Interviewer: What chemical problem does this site pose?

Designer: The target, a DNA-binding protein from Fusobacterium, presents a largely helical surface where lysines and arginines mingle with glutamates and hydrophobic side chains. A binder has to cover the greasy parts without burying charges unpaired.

Interviewer: The target sequence is: MDNKNKRSGRKTGKITVGMNHEEYIFYKLSRLSKVDKKLARAMVRDLGVWTSPKKAAAYLTKYVSTIYEKINSKEIFAKKVGNKYLILTESLVLLLEGIDN

The starting nanobody is: QVQLVESGGGVVQTGDSLMLSCTVSGHTDGLYSVGWFRQTPRKQREFVAAIRNSVGFTIYGNSVKGRFTVSRDNAKNMVYLRMNSLKPEDTAVYFCAVDDDLGFPSEDESDYDYWGQGTQVTVSS

What is the evidence?

Designer: Every structure and outcome here is computed, and no binding has been measured. Numbering runs sequentially along each chain, without an antibody scheme. The template is the best design so far.

Interviewer: The binder's R52, in CDR2, lies against target F26 and forms a salt bridge with target E90. How would you describe the impact of R52L on binding?

Designer: Strongly negative, as predicted. The variant cannot be placed reliably on the target. Leucine keeps hydrophobic bulk but cannot pair with E90, which may be the cost.

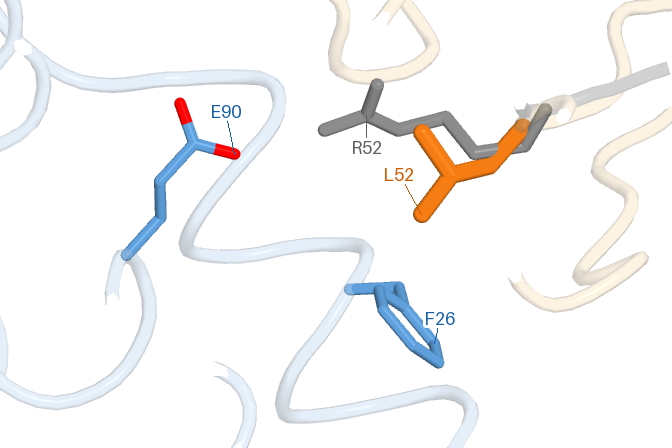
R52L is shown with target F26 and E90, the old side chain in gray, the new one in orange and target residues in blue. Here and below, any dashes link polar atoms that lie close in one sampled model; the text follows the consensus of the predictions, so the two can differ.

Interviewer: R52M puts a longer, flexible side chain in place of that same arginine. Does it lose or gain affinity relative to the template?

Designer: It loses a great deal of predicted affinity, again with no dependable pose. Length and flexibility apparently cannot replace arginine's charged tip.

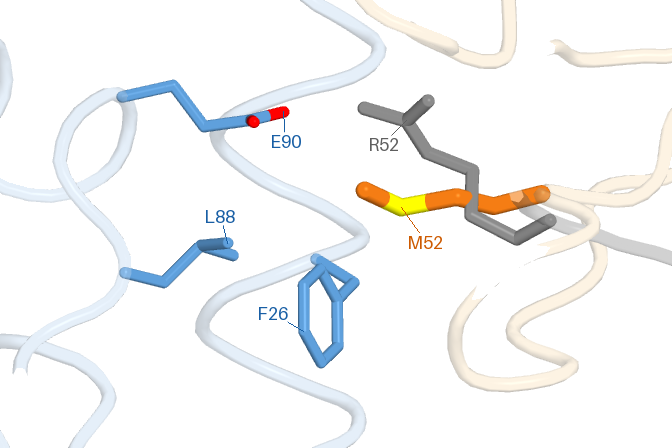
R52M is shown with target F26, L88 and E90.

Interviewer: In CDR3, D101 rests against target K37 and pairs with its charge. Where does D101Y stand relative to the template?

Designer: Far behind in predicted binding, with no trustworthy placement. Tyrosine removes a complementary charge and adds bulk, and either could be responsible.

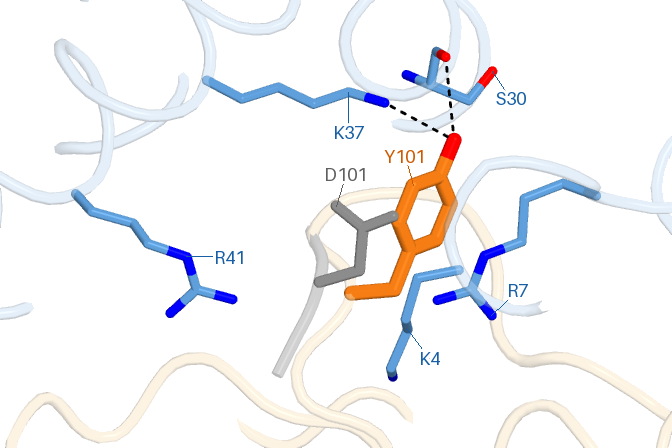
D101Y is shown with target residues including R7, K37 and R41.

Interviewer: The binder's V55 touches target F26, W50 and L88, while its L102 touches target L29 and K37. Is the variant with V55T and L102I a poorer binder?

Designer: No, it is predicted to bind better and becomes the template. T55 keeps valine's contacts and adds a hydrogen bond to target E22, and I102 lies against target K37 and R41. The binder's F57 gains contact with F26, while its D101 loses packing against K37. Threonine plausibly suits a hydrophobic patch with a polar edge, but this variant cannot separate the two substitutions.

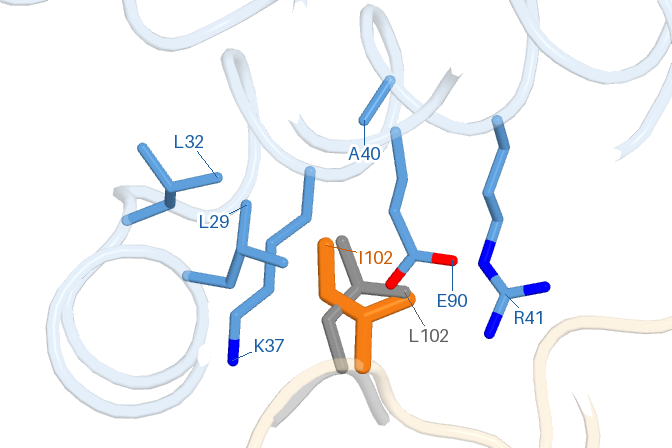
L102I is shown with target residues including L29, K37 and R41.

Interviewer: The binder's F104 contacts target I15, E23, F26 and Y27, with backbone hydrogen bonds to R10 and S30. Would you expect F104L to loosen the hold?

Designer: No, the modelled hold tightens, and F104L is carried forward. Leucine keeps those hydrogen bonds, still touches F26 and Y27, and adds a backbone-to-backbone bond with F26. The binder's D101 regains packing against target K37, though its S54 loses a backbone bond to target W50. A smaller side chain may let the loop settle closer.

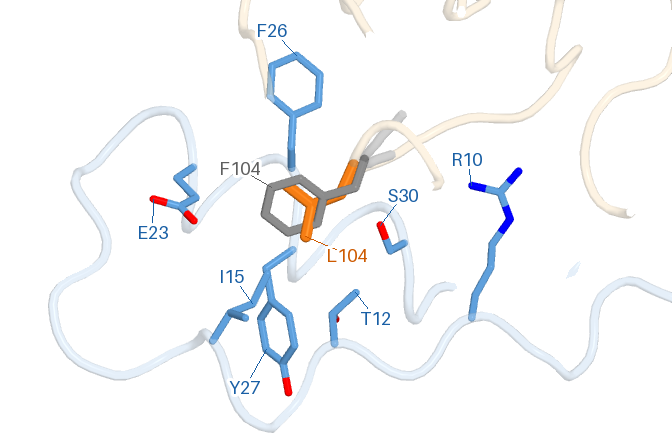
F104L is shown with target residues including R10, F26, Y27 and S30.

Interviewer: T55V restores valine where the binder's threonine bonds to target E22 and touches F26, W50 and L88. How does it stack up against the template?

Designer: Behind it in predicted binding, so T55 stays. Valine keeps the packing but loses the hydrogen bond, which suggests the hydroxyl helps in this template. A salt bridge gained between binder D113 and target K4 does not appear to compensate.

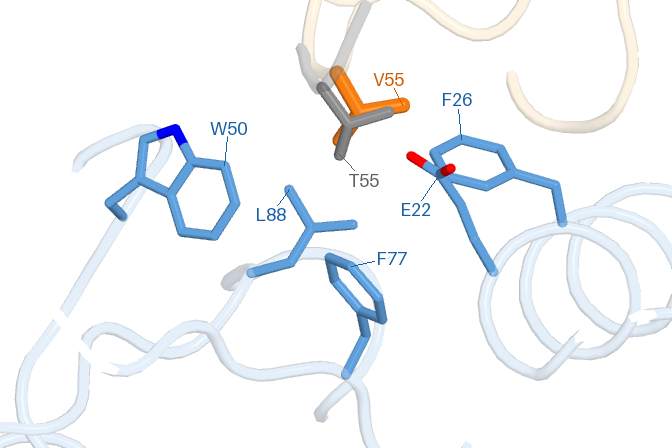
T55V is shown with target residues including E22, F26, W50 and L88.

Interviewer: The binder's H27 only grazes target R41, and its R52 still meets target F26 and E90. What is the impact of H27Y with R52H?

Designer: Strongly negative in the prediction, with no reliable pose. Histidine is shorter than arginine and mostly neutral, so a lost salt bridge would fit the other results at position 52. H27Y may also contribute.

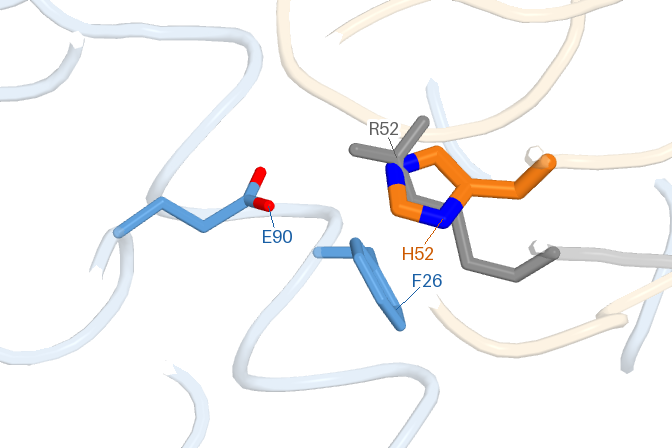
R52H is shown with target F26 and E90.

Interviewer: The binder's D29 and D100 both form salt bridges with target R41, and D100 also makes a backbone hydrogen bond to it. Does combining D29Q and D100Q lose or gain affinity?

Designer: Neither, as computed, and the template stays. Q100 keeps the backbone bond, and Q29 just brushes target V44 and V49. Both salt bridges go, as do hydrogen bonds from binder L31 to R41 and binder S54 to target E90, while binder T55 gains contact with target F77. Those bridges seem dispensable, at least with glutamines in place.

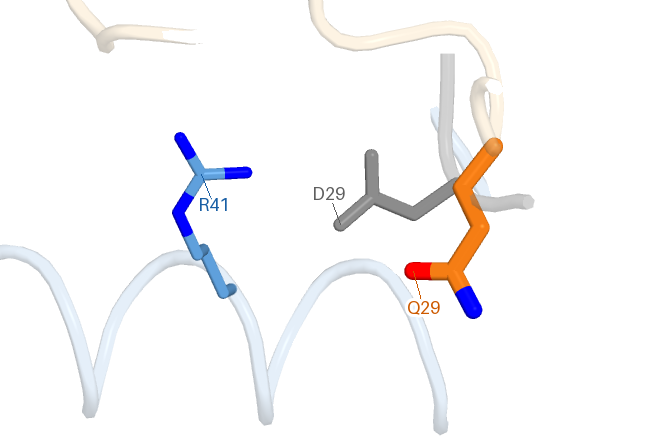
D29Q is shown with target R41.

Interviewer: Where does D29G stand, replacing just one of those partners of target R41?

Designer: Far behind the template in predicted binding. G29 makes no lasting contact, although binder L31 now touches target E90. Because the glutamine variant tolerates losing this salt bridge, charge alone is a poor explanation. Glycine may make CDR1 too flexible.

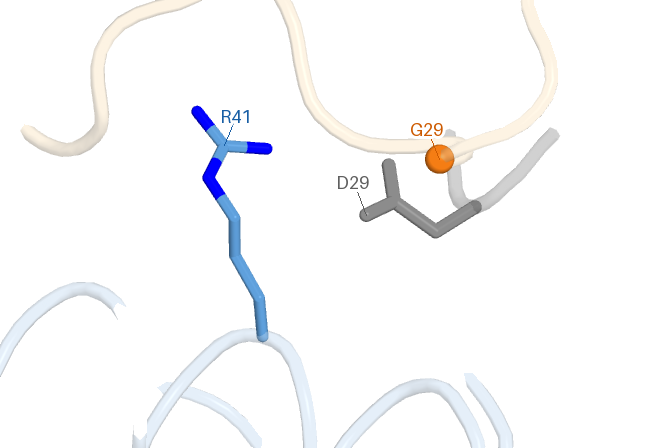
D29G is shown with target R41.

Interviewer: The binder's G103 makes only glancing contact with target F26, L29 and S30. Is G103V a poorer binder?

Designer: Yes, it is predicted to be much poorer, and its placement is uncertain. The loop may need a backbone shape that glycine adopts easily, or there may be no room for a branched side chain.

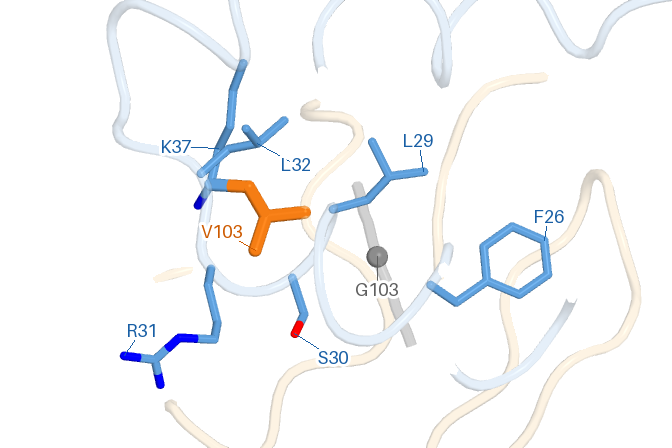
G103V is shown with target residues including F26, L29 and S30.

Interviewer: The binder's L31 rests on target R41 and V44, with a backbone hydrogen bond to R41, and its S54 bonds to target E90. Would L31G with S54K loosen the hold?

Designer: Yes, the predicted hold loosens greatly. G31 keeps only the backbone bond, while K54 touches target V49 and makes a backbone bond to W50. Binder T55 loses target E22 and L88, binder I102 trades target K37 for A40 and E90, and binder D29 gains target V44. Lost leucine packing and this wider rearrangement could both matter, so neither substitution can be singled out.

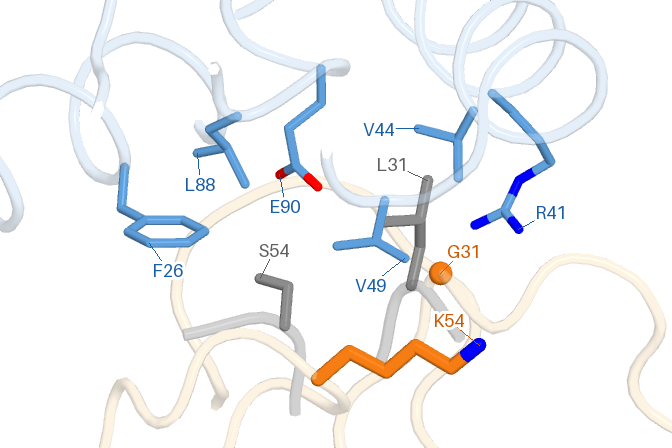
S54K and L31G are shown with target residues including R41, V44, V49 and E90.

Interviewer: S54D with D100S changes the serine bonded to target E90 and an aspartate paired with target R41. How does that stack up?

Designer: Behind the template, by prediction. D54 touches target F26 but brings a negative charge near E90, and S100 keeps the backbone bond without the salt bridge. Repulsion is a plausible cause, since the glutamine variant tolerates losing that bridge, but the two effects are not isolated.

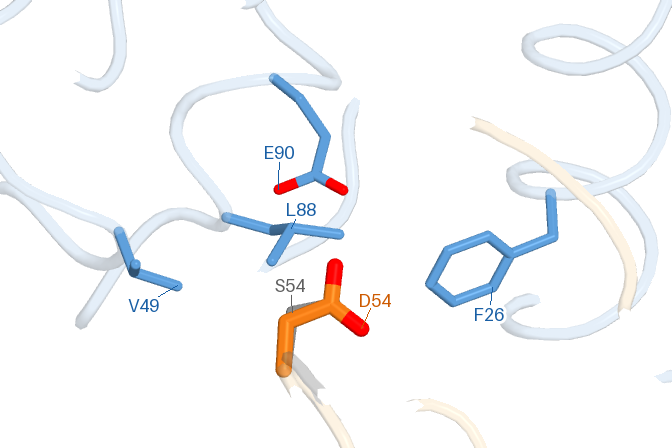
S54D is shown with target F26, V49, L88 and E90.

Interviewer: In this template, D101 forms salt bridges with target R7 and K37 and lies against R10 and K37. How would you describe the impact of D101W?

Designer: The expected impact is strongly negative, and no convincing pose emerges. As with tyrosine, a large neutral ring seems a poor replacement for a small acid among basic residues.

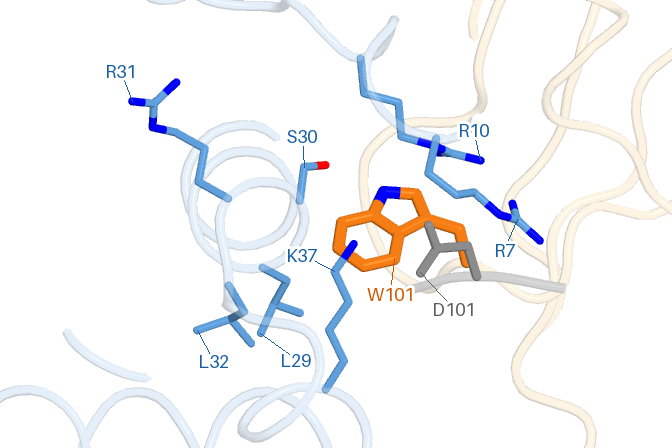
D101W, laid onto the template's pose, is shown with target residues including R7, R10 and K37.

Interviewer: The binder's F57 sits against target E22, E23 and F26. Does F57I lose or gain affinity?

Designer: It loses predicted affinity by a wide margin. Isoleucine touches the same residues, but the pose shifts and binder L104 loses its backbone bond with F26. The flat ring may help set the angle at which the nanobody docks.

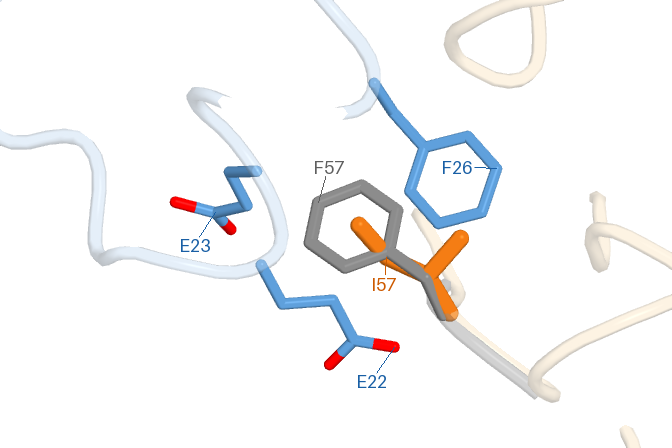
F57I is shown with target E22, E23 and F26.

Interviewer: The binder's D111 leans on target R10 and forms a salt bridge with it. Where does D111W stand?

Designer: Behind the template in modelled binding. Tryptophan spreads over target R7, G9 and R10, but broader contact with this basic loop apparently does not repay the lost charge pair.

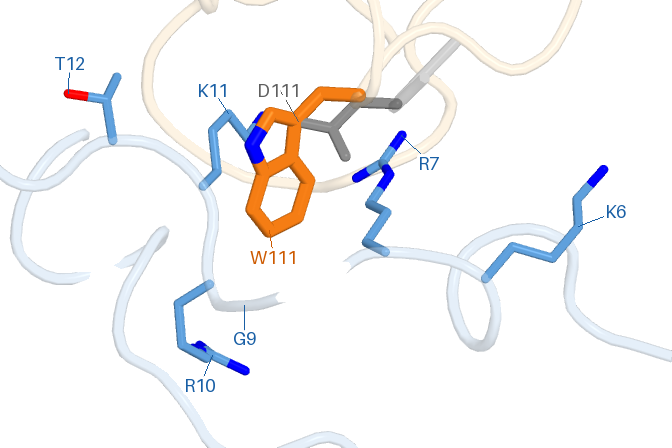
D111W is shown with target residues including R7, G9 and R10.

Interviewer: S33, in the binder's CDR1, has no persistent contact with the target. Is S33I a poorer binder?

Designer: No, it is predicted to bind better and becomes the template. I33 only skims target R7. Binder D113 gains a salt bridge with target K6, binder S54 trades its bond to target E90 for contact with V49, and binder T55 loses its bond to target E22. These contacts do not clearly explain the gain, though isoleucine might support the neighbouring loops.

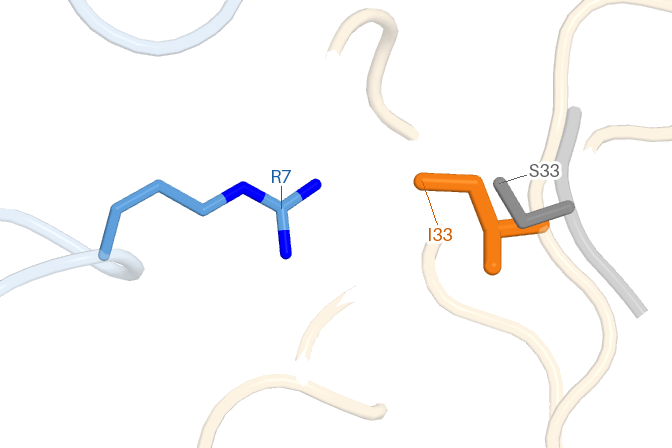
S33I is shown with target R7.

Interviewer: Which design comes out best overall?

Designer: The one carrying S33I, V55T, L102I and F104L. It is predicted to bind far better than the starting nanobody, with a confidently modelled interface.

Its sequence is: QVQLVESGGGVVQTGDSLMLSCTVSGHTDGLYIVGWFRQTPRKQREFVAAIRNSTGFTIYGNSVKGRFTVSRDNAKNMVYLRMNSLKPEDTAVYFCAVDDDIGLPSEDESDYDYWGQGTQVTVSS

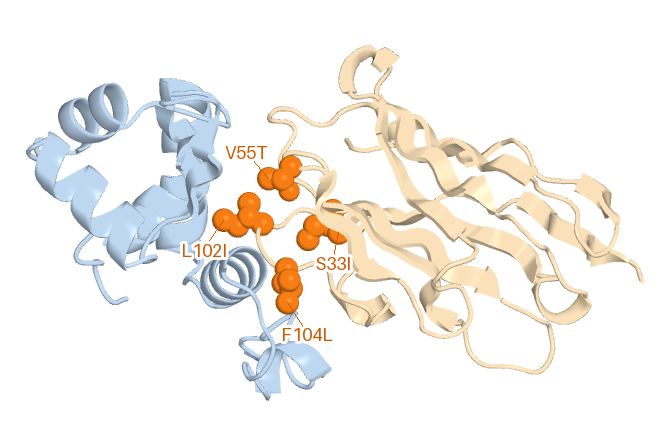
The final complex is shown with the target in pale blue, the binder in pale orange and side chains that differ from the start as orange spheres.

Interviewer: What does this target want from a binder?

Designer: The predictions favor a close fit around target F26. On the binder, that means arginine at 52 to pair with target E90, an aromatic ring at 57, glycine at 103 and leucine over phenylalanine at 104. Binder L31 covers target R41 and V44, and binder I102 covers target L29 and K37, although neither position is varied alone. Isoleucine is favored at 33, perhaps indirectly. Threonine beats valine at 55 where they are compared, though its hydrogen bond is absent from the final model.

They also favor acids facing the target's basic residues. In the final design, binder D101 pairs with target K37, D99 with target K6 and R7, and D113 with K6, which binder D111 also touches. The binder's D29 and D100 pair with target R41, but glutamines at both are tolerated.

The predictions argue against giving up arginine at 52, putting bulky rings at 101 or 111, or placing glycine at 29, isoleucine at 57 or valine at 103. Glycine at 31 and either charge at 54 also look unfavorable, though that rests on paired substitutions.